The starting design was a 72-residue helical minibinder set against thioredoxin from Veillonella, which it met mainly with its first helix. All structures and binding outcomes described here came from computation rather than experiment.

Target sequence: MAVTKIESLEALETLLKDSSKVVVADFWATWCKPCELMNPEIEKLAEDMKDDLDVVTIDVEALKDVALKYNIQGIPTLICFKNGKEKDRIAGYKPAPIVEGLIRSIIK

Starting design: SEEAEARLLFNFFARNLFGGGGLESLDSFSDADLRAAAREFLRFVRENYSPETYRNYVRDVRRYLREIRRRR

This is the structural model for those sequences.
């Protein structure tokens, strides 16, 4: 599976530095109802696009420092990185086709 | 900081309870909704965090709500 649970800010920063793929960071919490709808679809996209995409998950309750660093203002939020740099983000729930379209435009 | 973390979690919690689009500014919430969100958030913190964290978050949230009300 191309889905990785992030355990620290350092782990995220190392992954982003080392990755040759587009990385999508999924900011969520267990009490977030829209996250319950969106996360399974993101996991499916990760598997379908595993050659071009890695997904990381960030529990904002456990990793408040990461959420603060990336200026997360609501959950769910997806941030798309390429070459270690943020290229775009989706804040709030969006249907899987919208999310996939954004990711594919960043992959090129 | 501890206060920044408290405000972060409170924002997420309040928006989950009463936010229409999930990103709505707390400035647009009614005083009643803000008080209800604070009650529910602080109950969650009391049940899931240390007594010291709870005391700090009570102070932080009350200060934050005063700041929001002052902007109105």
């Amino acid at each position: 599976m191309a889905v990785t649970k992030i355990e620290s800010l350092e782990a995220l920063e190392t992954l982003l530095k080392d990755s040759s793929k587009v990385v999508v960071a999924d900011f969520w919490a267990t009490w977030c109802k829209p996250c319950e709808l969106m996360n399974p679809e993101i996991e499916k996209l990760a598997e379908d696009m595993k050659d071009d995409l890695d997904v990381v998950t960030i529990d904002v309750e456990a990793l408040k420092d990461v959420a603060l660093k990336y200026n997360i203002q609501g959950i769910p939020t997806l941030i798309c990185f390429k070459n270690g740099k943020e290229k775009d983000r989706i804040a709030g729930y969006k249907p899987a086709p919208i999310v996939e379209g954004l990711i594919r435009s960043i992959i090129k | 900081s501890e206060e920044a973390e408290a405000r972060l979690l409170f924002n997420f919690f309040a928006r989950n309870l009463f936010g229409g689009g999930g990103l709505e500014s707390l400035d647009s919430f009614s005083d009643a909704d803000l008080r209800a969100a604070a009650r529910e958030f602080l109950r969650f913190v009391r049940e899931n965090y240390s007594p010291e964290t709870y005391r700090n978050y009570v102070r932080d949230v009350r200060r934050y709500l005063r700041e929001i009300r002052r902007r109105r």

Along binder helix 1, Ala4, Glu5, Leu8 and Leu9 lay against the target helix bearing Lys64 and Leu68. Binder Phe12 sat among target loop residues Trp31, Val60 and Ile72 through Ile75. Binder Phe13 and Asn16 also touched target Trp31, and binder Arg15 hydrogen-bonded to the backbone of target Gln73. Elsewhere in the binder, loop residue Leu23 met target Gly74 and Ala91, Phe44 in helix 2 rested on target Trp31 and Glu61, and loop residue Tyr49 hydrogen-bonded to target Glu61 and Lys64. Each step mutated the working design, the best binder up to that point.

In step 1, predicted binding by the Phe13Ile and Phe44Val variant trailed that of the starting design. Both rings had touched target Trp31, and the variant could not be placed reliably. Smaller, branched side chains may have covered that tryptophan less well, although the two effects were not separated.

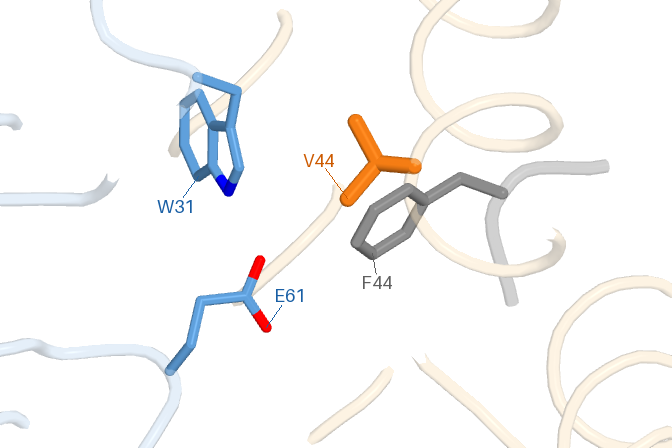
Phe44Val beside target Trp31 and Glu61, with the old side chain gray, the new one orange and target residues blue. Here and below, any dashes link polar atoms that lie close in one sampled model; some don't hold up in repeat predictions, and the text doesn't count them.

In step 2, the computed consequence of Glu5Met with Leu8Tyr was weakened binding. Both original residues had leaned on target Lys64, with Leu8 also reaching target Leu68. No dependable arrangement emerged, but losing a negative charge near the lysine and adding a bulky ring were both plausible costs.

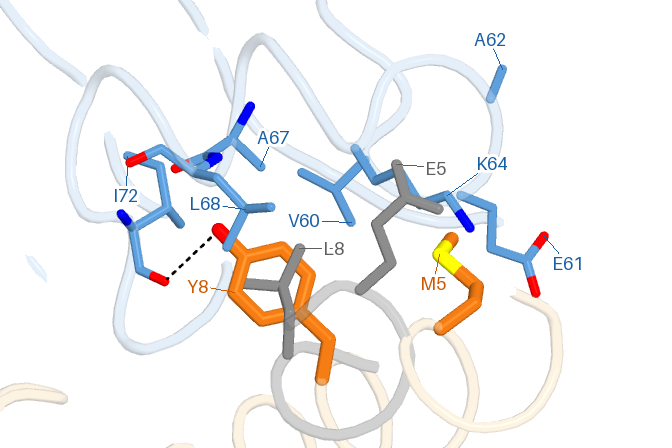
Leu8Tyr and Glu5Met near target Lys64, Ala67 and Leu68.

Relative to the working design, Tyr57Glu in step 3 was predicted to disfavor complex formation. Binder Tyr57, in helix 3, had only grazed target Lys64, and the variant's placement was uncertain. The contacts did not explain the loss.

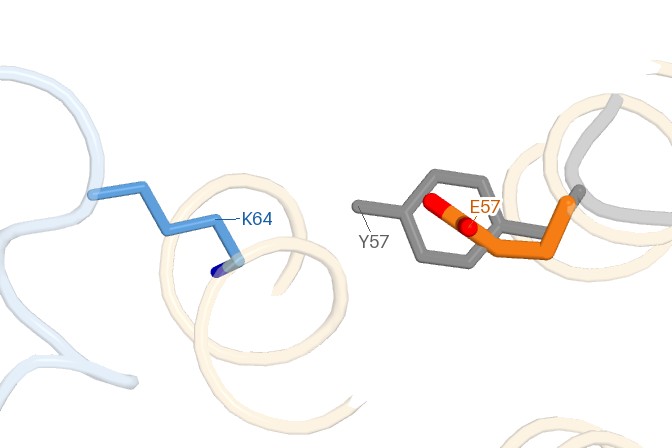
Tyr57Glu near target Lys64, with the variant laid onto the earlier design's pose.

Leu8Phe, in step 4, was expected to weaken binding. The leucine had fitted against target Lys64 and Leu68, whereas the variant had no well-defined position. Since both side chains are hydrophobic, shape probably mattered here, with a rigid ring fitting the target helix poorly.

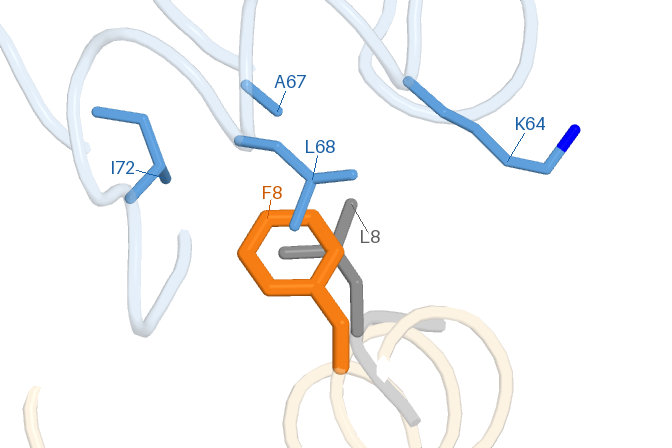
Leu8Phe beside target Lys64, Ala67, Leu68 and Ile72.

In step 5, the Phe12Tyr variant performed worse in the predictions than the working design. Binder Phe12 had occupied a largely nonpolar site around target Val60 and Ile72. An added hydroxyl may have been costly to bury there, though the modelled complex was too uncertain to show this.

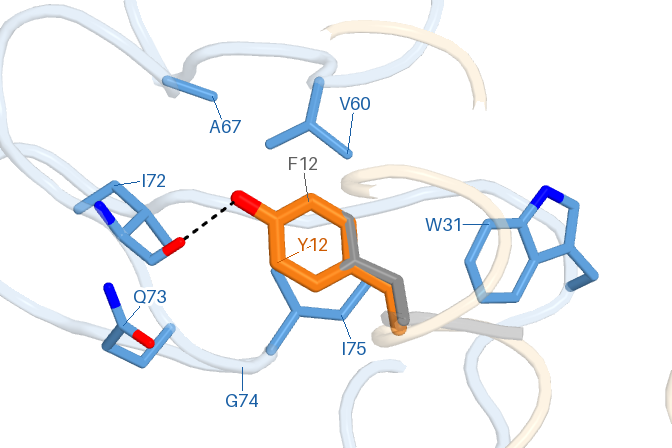
Phe12Tyr among target Trp31, Val60, Ile72 and Ile75.

Following Phe44Trp in step 6, the complex showed impaired predicted binding. The phenylalanine had lain against target Trp31 and Glu61, and no trustworthy contacts could be assigned to its replacement. The larger indole may have exceeded the available room.

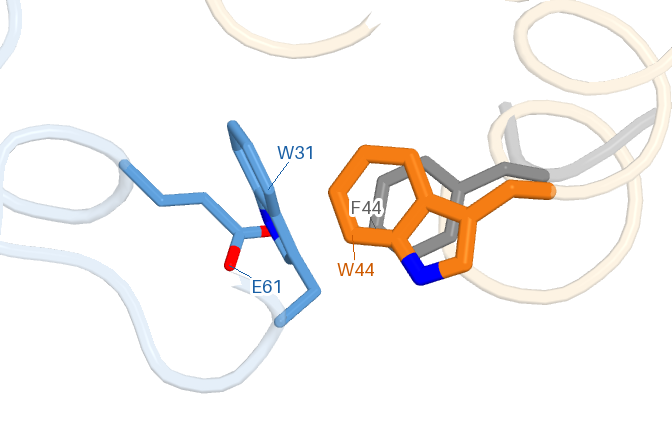
Phe44Trp beside target Trp31 and Glu61.

In step 7, modelled binding by the Leu8Ile and Gly22Thr variant fell behind that of the working design. Binder Leu8 had touched the target helix, while Gly22, in a binder loop, had no lasting target contact. The variant's binding mode was unresolved; either altered branching at position 8 or lost loop flexibility could have been responsible.

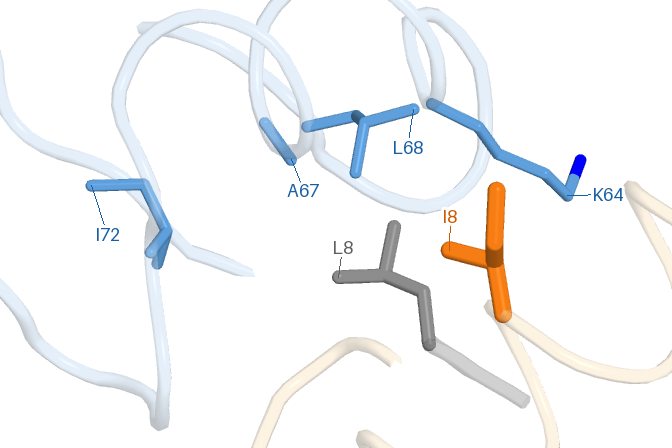
Leu8Ile near target Lys64, Ala67, Leu68 and Ile72.

The predicted consequence of Leu9Met in step 8 was preserved binding. Methionine kept the contact with target Lys64 and also reached target Trp31 and Glu61. Losses elsewhere, including the hydrogen bond from binder Tyr49 to target Glu61, may have offset that reach. The mutation was not carried forward.

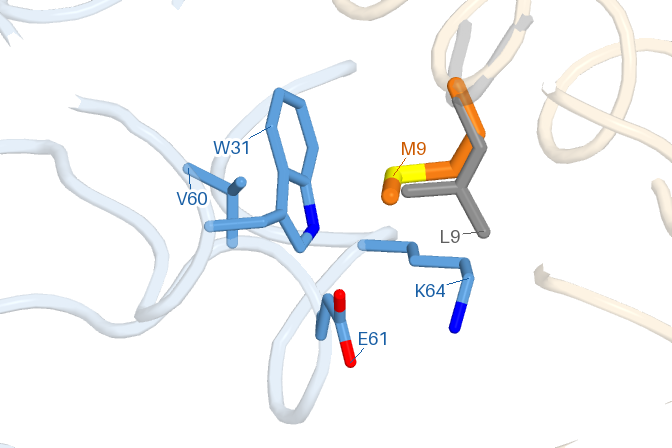
Leu9Met among target Trp31, Val60, Glu61 and Lys64.

In step 9, Glu5His with Leu9Lys appeared in the calculations to disfavor complex formation. Both original residues had contacted target Lys64, and the variant found no convincing placement. Removing an acid and adding a base beside that lysine could have been electrostatically unfavorable. The starting design remained the working design.

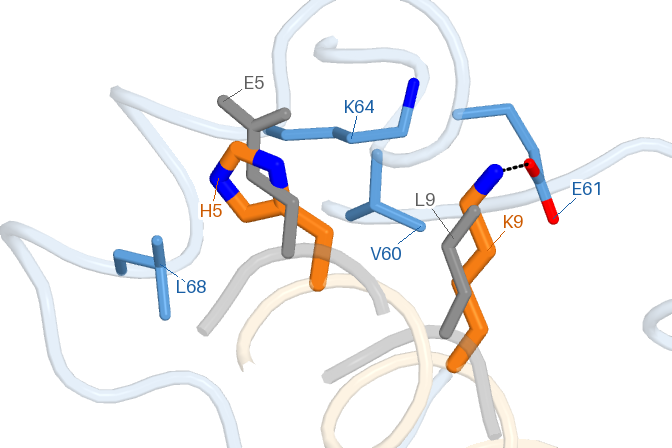
Glu5His and Leu9Lys near target Val60, Glu61 and Lys64.

Phe13Tyr with Phe44His, in step 10, was expected to improve binding greatly. Binder Tyr13 stayed on target Trp31. Binder His44 gave up that tryptophan contact but hydrogen-bonded to target Glu61, which binder Leu9 now touched as well. A compact ring able to donate a hydrogen bond plausibly suited the carboxylate better than phenylalanine did, although neither mutation was tested alone. Both entered the working design.

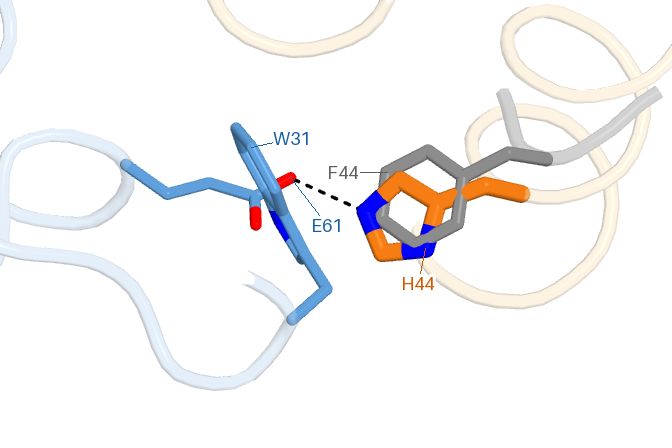
Phe44His beside target Trp31 and Glu61.

In step 11, the Asn16Lys variant was predicted to perform far worse than the new working design. Binder Asn16 had hydrogen-bonded to the backbone of target Trp31 and Lys33 and lain against target Trp31 and Cys32. Lysine retained only a packing contact with the tryptophan. A short amide probably fitted this stretch of backbone better than a long, charged side chain.

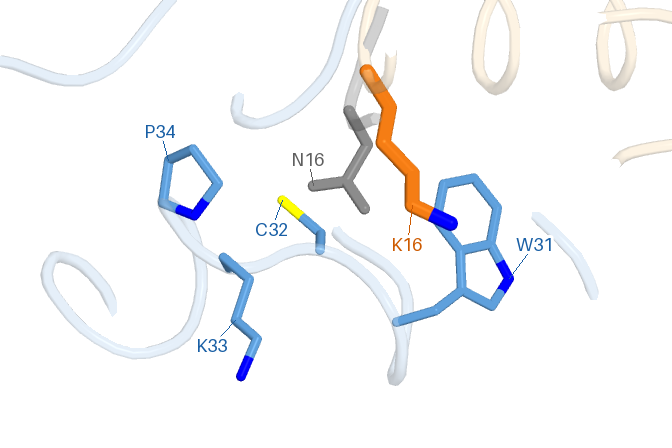
Asn16Lys beside target Trp31, Cys32, Lys33 and Pro34.

Following Phe12Leu in step 12, the complex showed improved computed binding. Leucine kept contact with target Val60, Ile72, Gln73 and Gly74 but not with Trp31 or Ile75. Binder Leu8 gained target Ala67 and binder His44 gained target Trp31, while binder Tyr49 ceased to pack against target Glu61. The smaller side chain may have let neighboring residues settle more comfortably, and it was retained.

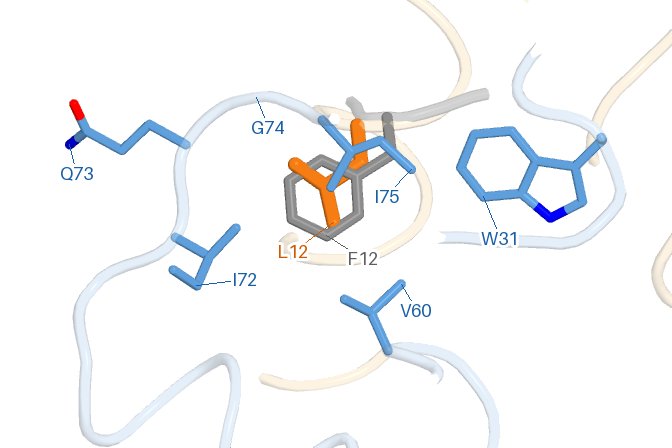
Phe12Leu among target Trp31, Val60, Ile72, Gln73 and Gly74.

In step 13, predicted binding by the Arg15Thr and Asn16Tyr variant trailed that of the working design. Threonine lost the hydrogen bond to the backbone of target Gln73 and scarcely reached that residue. Tyrosine bonded to the backbone of target Trp31 and spread across target Trp31, Cys32 and Lys33. The lost bond or the added bulk may have outweighed these gains.

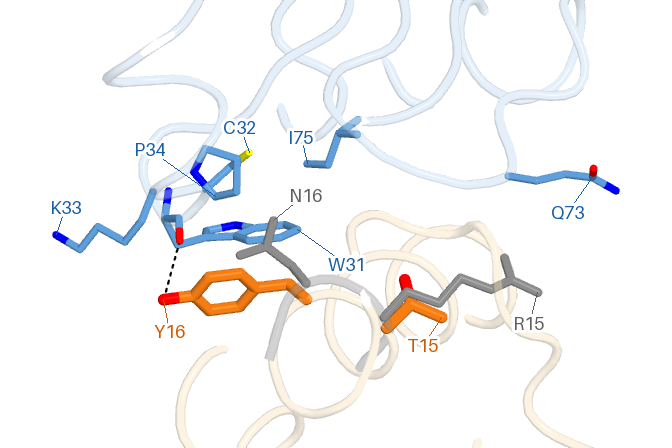
Asn16Tyr and Arg15Thr near target Trp31, Cys32, Lys33 and Gln73.

The modelled consequence of Leu9Phe in step 14 was greatly weakened binding. The ring kept target Val60 and Lys64 but lost Glu61, and binder Ala4, Leu8 and Leu12 lost target Leu68, Ala67 and Val60, respectively. New hydrogen bonds from binder Asn16 and Gly21 to the backbone of target Ile75 did not compensate. The pattern suggested that the ring had shifted helix 1 out of its hydrophobic seat.

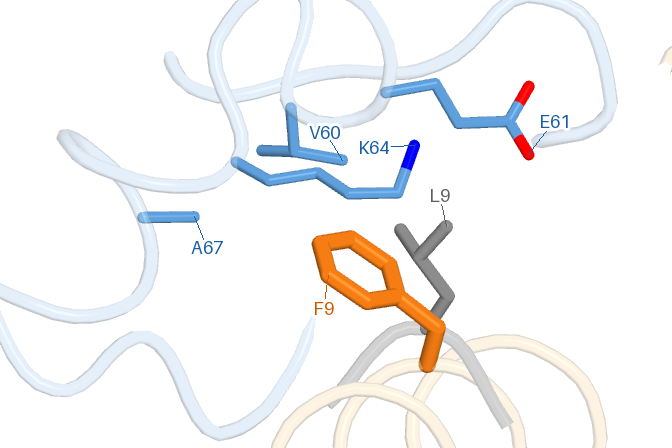
Leu9Phe beside target Val60, Glu61, Lys64 and Ala67.

Relative to the working design, Ala4Gln with Tyr13Phe in step 15 was predicted to leave complex formation unaffected. Binder position 4 still touched target Leu68, and position 13 still touched target Trp31. Unless the effects cancelled, the Tyr13 hydroxyl was dispensable, which hinted at a larger role for His44 in step 10 without isolating it. Neither mutation was kept.

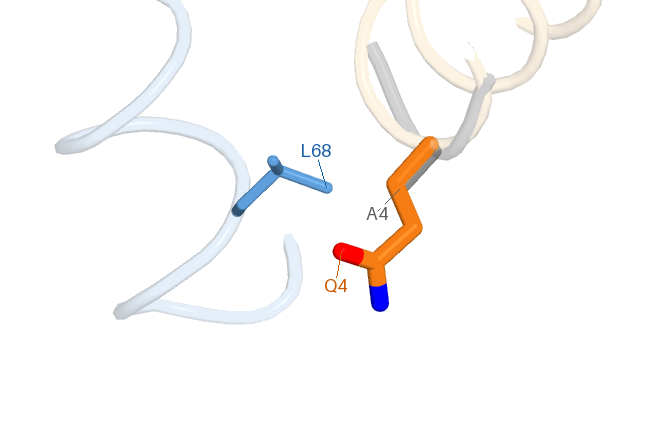
Ala4Gln beside target Leu68.

Leu8Arg, in step 16, was expected to weaken binding. Arginine held target Leu68 but lost Ala67, while binder Ala4 and Leu9 lost target Leu68 and Val60, respectively. Although binder Gly21 gained a backbone hydrogen bond to target Ile75, the long, charged side chain seemed a poor match for this nonpolar patch.

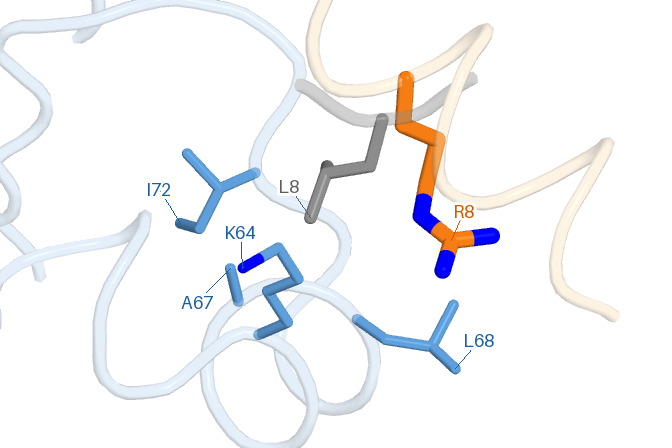
Leu8Arg near target Lys64, Ala67, Leu68 and Ile72.

In step 17, the Glu5Gln and Leu12Tyr variant performed worse in the calculations than the working design. Glutamine stayed on target Lys64. Tyrosine added target Trp31 and Ile75 and hydrogen-bonded to the backbone of target Ile72, and binder Asn16 regained its backbone hydrogen bonds. However, binder Leu9 lost target Val60 and binder His44 lost target Trp31. Crowding at position 12 would agree with steps 5 and 12, but the charge removed at position 5 may also have mattered.

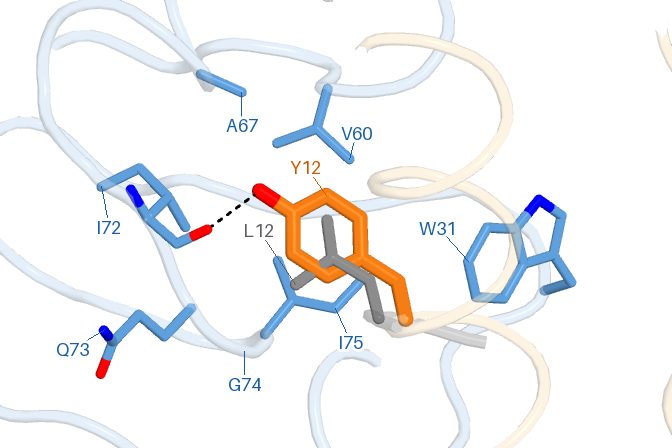
Leu12Tyr among target Trp31, Val60, Ile72 and Ile75.

Following Tyr49Lys in step 18, the complex showed impaired predicted binding. The tyrosine had hydrogen-bonded to target Glu61 and rested against target Lys64, whereas lysine only brushed the glutamate. A complementary charge apparently could not replace a well-positioned ring and hydroxyl.

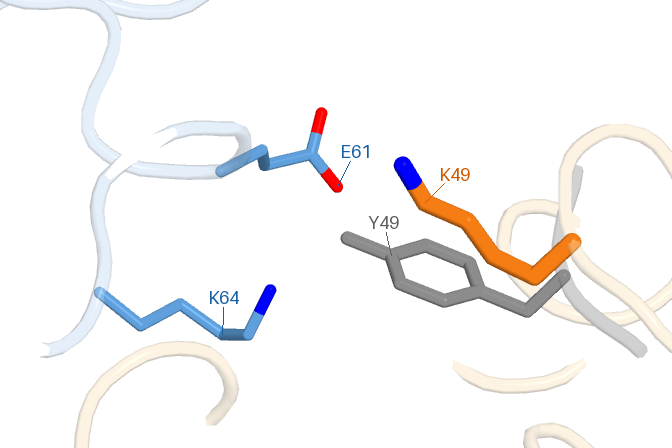
Tyr49Lys beside target Glu61 and Lys64.

In step 19, computed binding by the Arg15Lys and Tyr57Phe variant surpassed that of the working design. Lysine preserved the hydrogen bond to the backbone of target Gln73 without arginine's packing there, and binder position 57 remained marginal to target Lys64. Among other shifts, binder Leu9 exchanged target Val60 for Trp31, binder His44 lost target Trp31, and binder Tyr49 regained packing against target Glu61. These changes neither clearly explained the gain nor assigned it to one mutation, and both were kept.

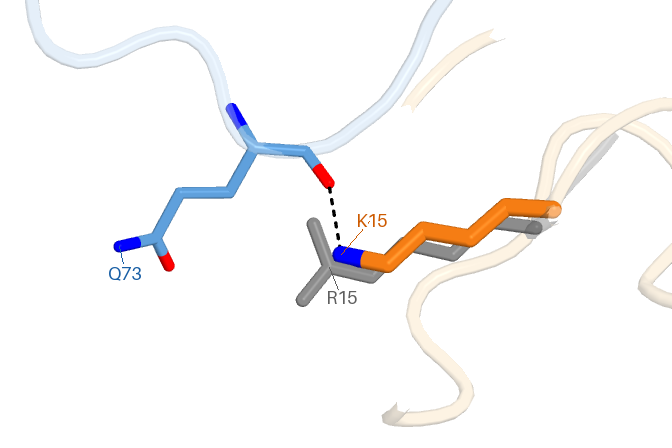
Arg15Lys beside target Gln73.

The best design overall thus carried Phe12Leu, Phe13Tyr, Arg15Lys, Phe44His and Tyr57Phe. Its interface was modelled with confidence, and its predicted binding was far better than that of the starting design.

Final design: SEEAEARLLFNLYAKNLFGGGGLESLDSFSDADLRAAAREFLRHVRENYSPETYRNFVRDVRRYLREIRRRR

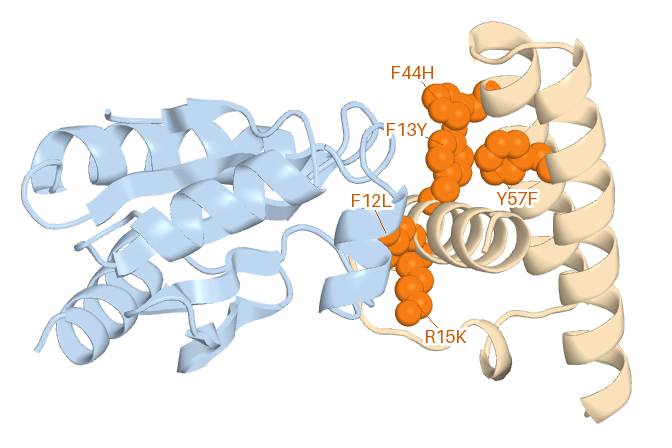
The whole final complex, with the target pale blue, the binder pale orange and side chains that differ from the start shown as orange spheres.

Against this target, the predictions favored a binder helix presenting leucines at positions 8, 9 and 12 to the surface spanning target Trp31, Val60, Ala67, Leu68 and Ile72. Methionine was tolerated at position 9, but aromatic rings fared worse than leucine at all three sites, and variants with a positive charge at position 8 or 9 lost ground. Around this core, they favored phenylalanine or tyrosine at position 13 against target Trp31, a small amide at position 16 beside target Trp31 and Cys32, and a long hydrogen-bond donor at position 15 reaching the backbone of target Gln73.

Target Glu61 was best served by polar rings, the binder's His44 and Tyr49; tryptophan at 44 and lysine at 49 were disfavored. The best designs also kept binder Glu5 beside target Lys64, although it was never varied alone, and an aromatic residue rather than an acid at position 57. Extra contacts or hydrogen bonds brought no predicted benefit when they came with disturbed packing of the leucine core.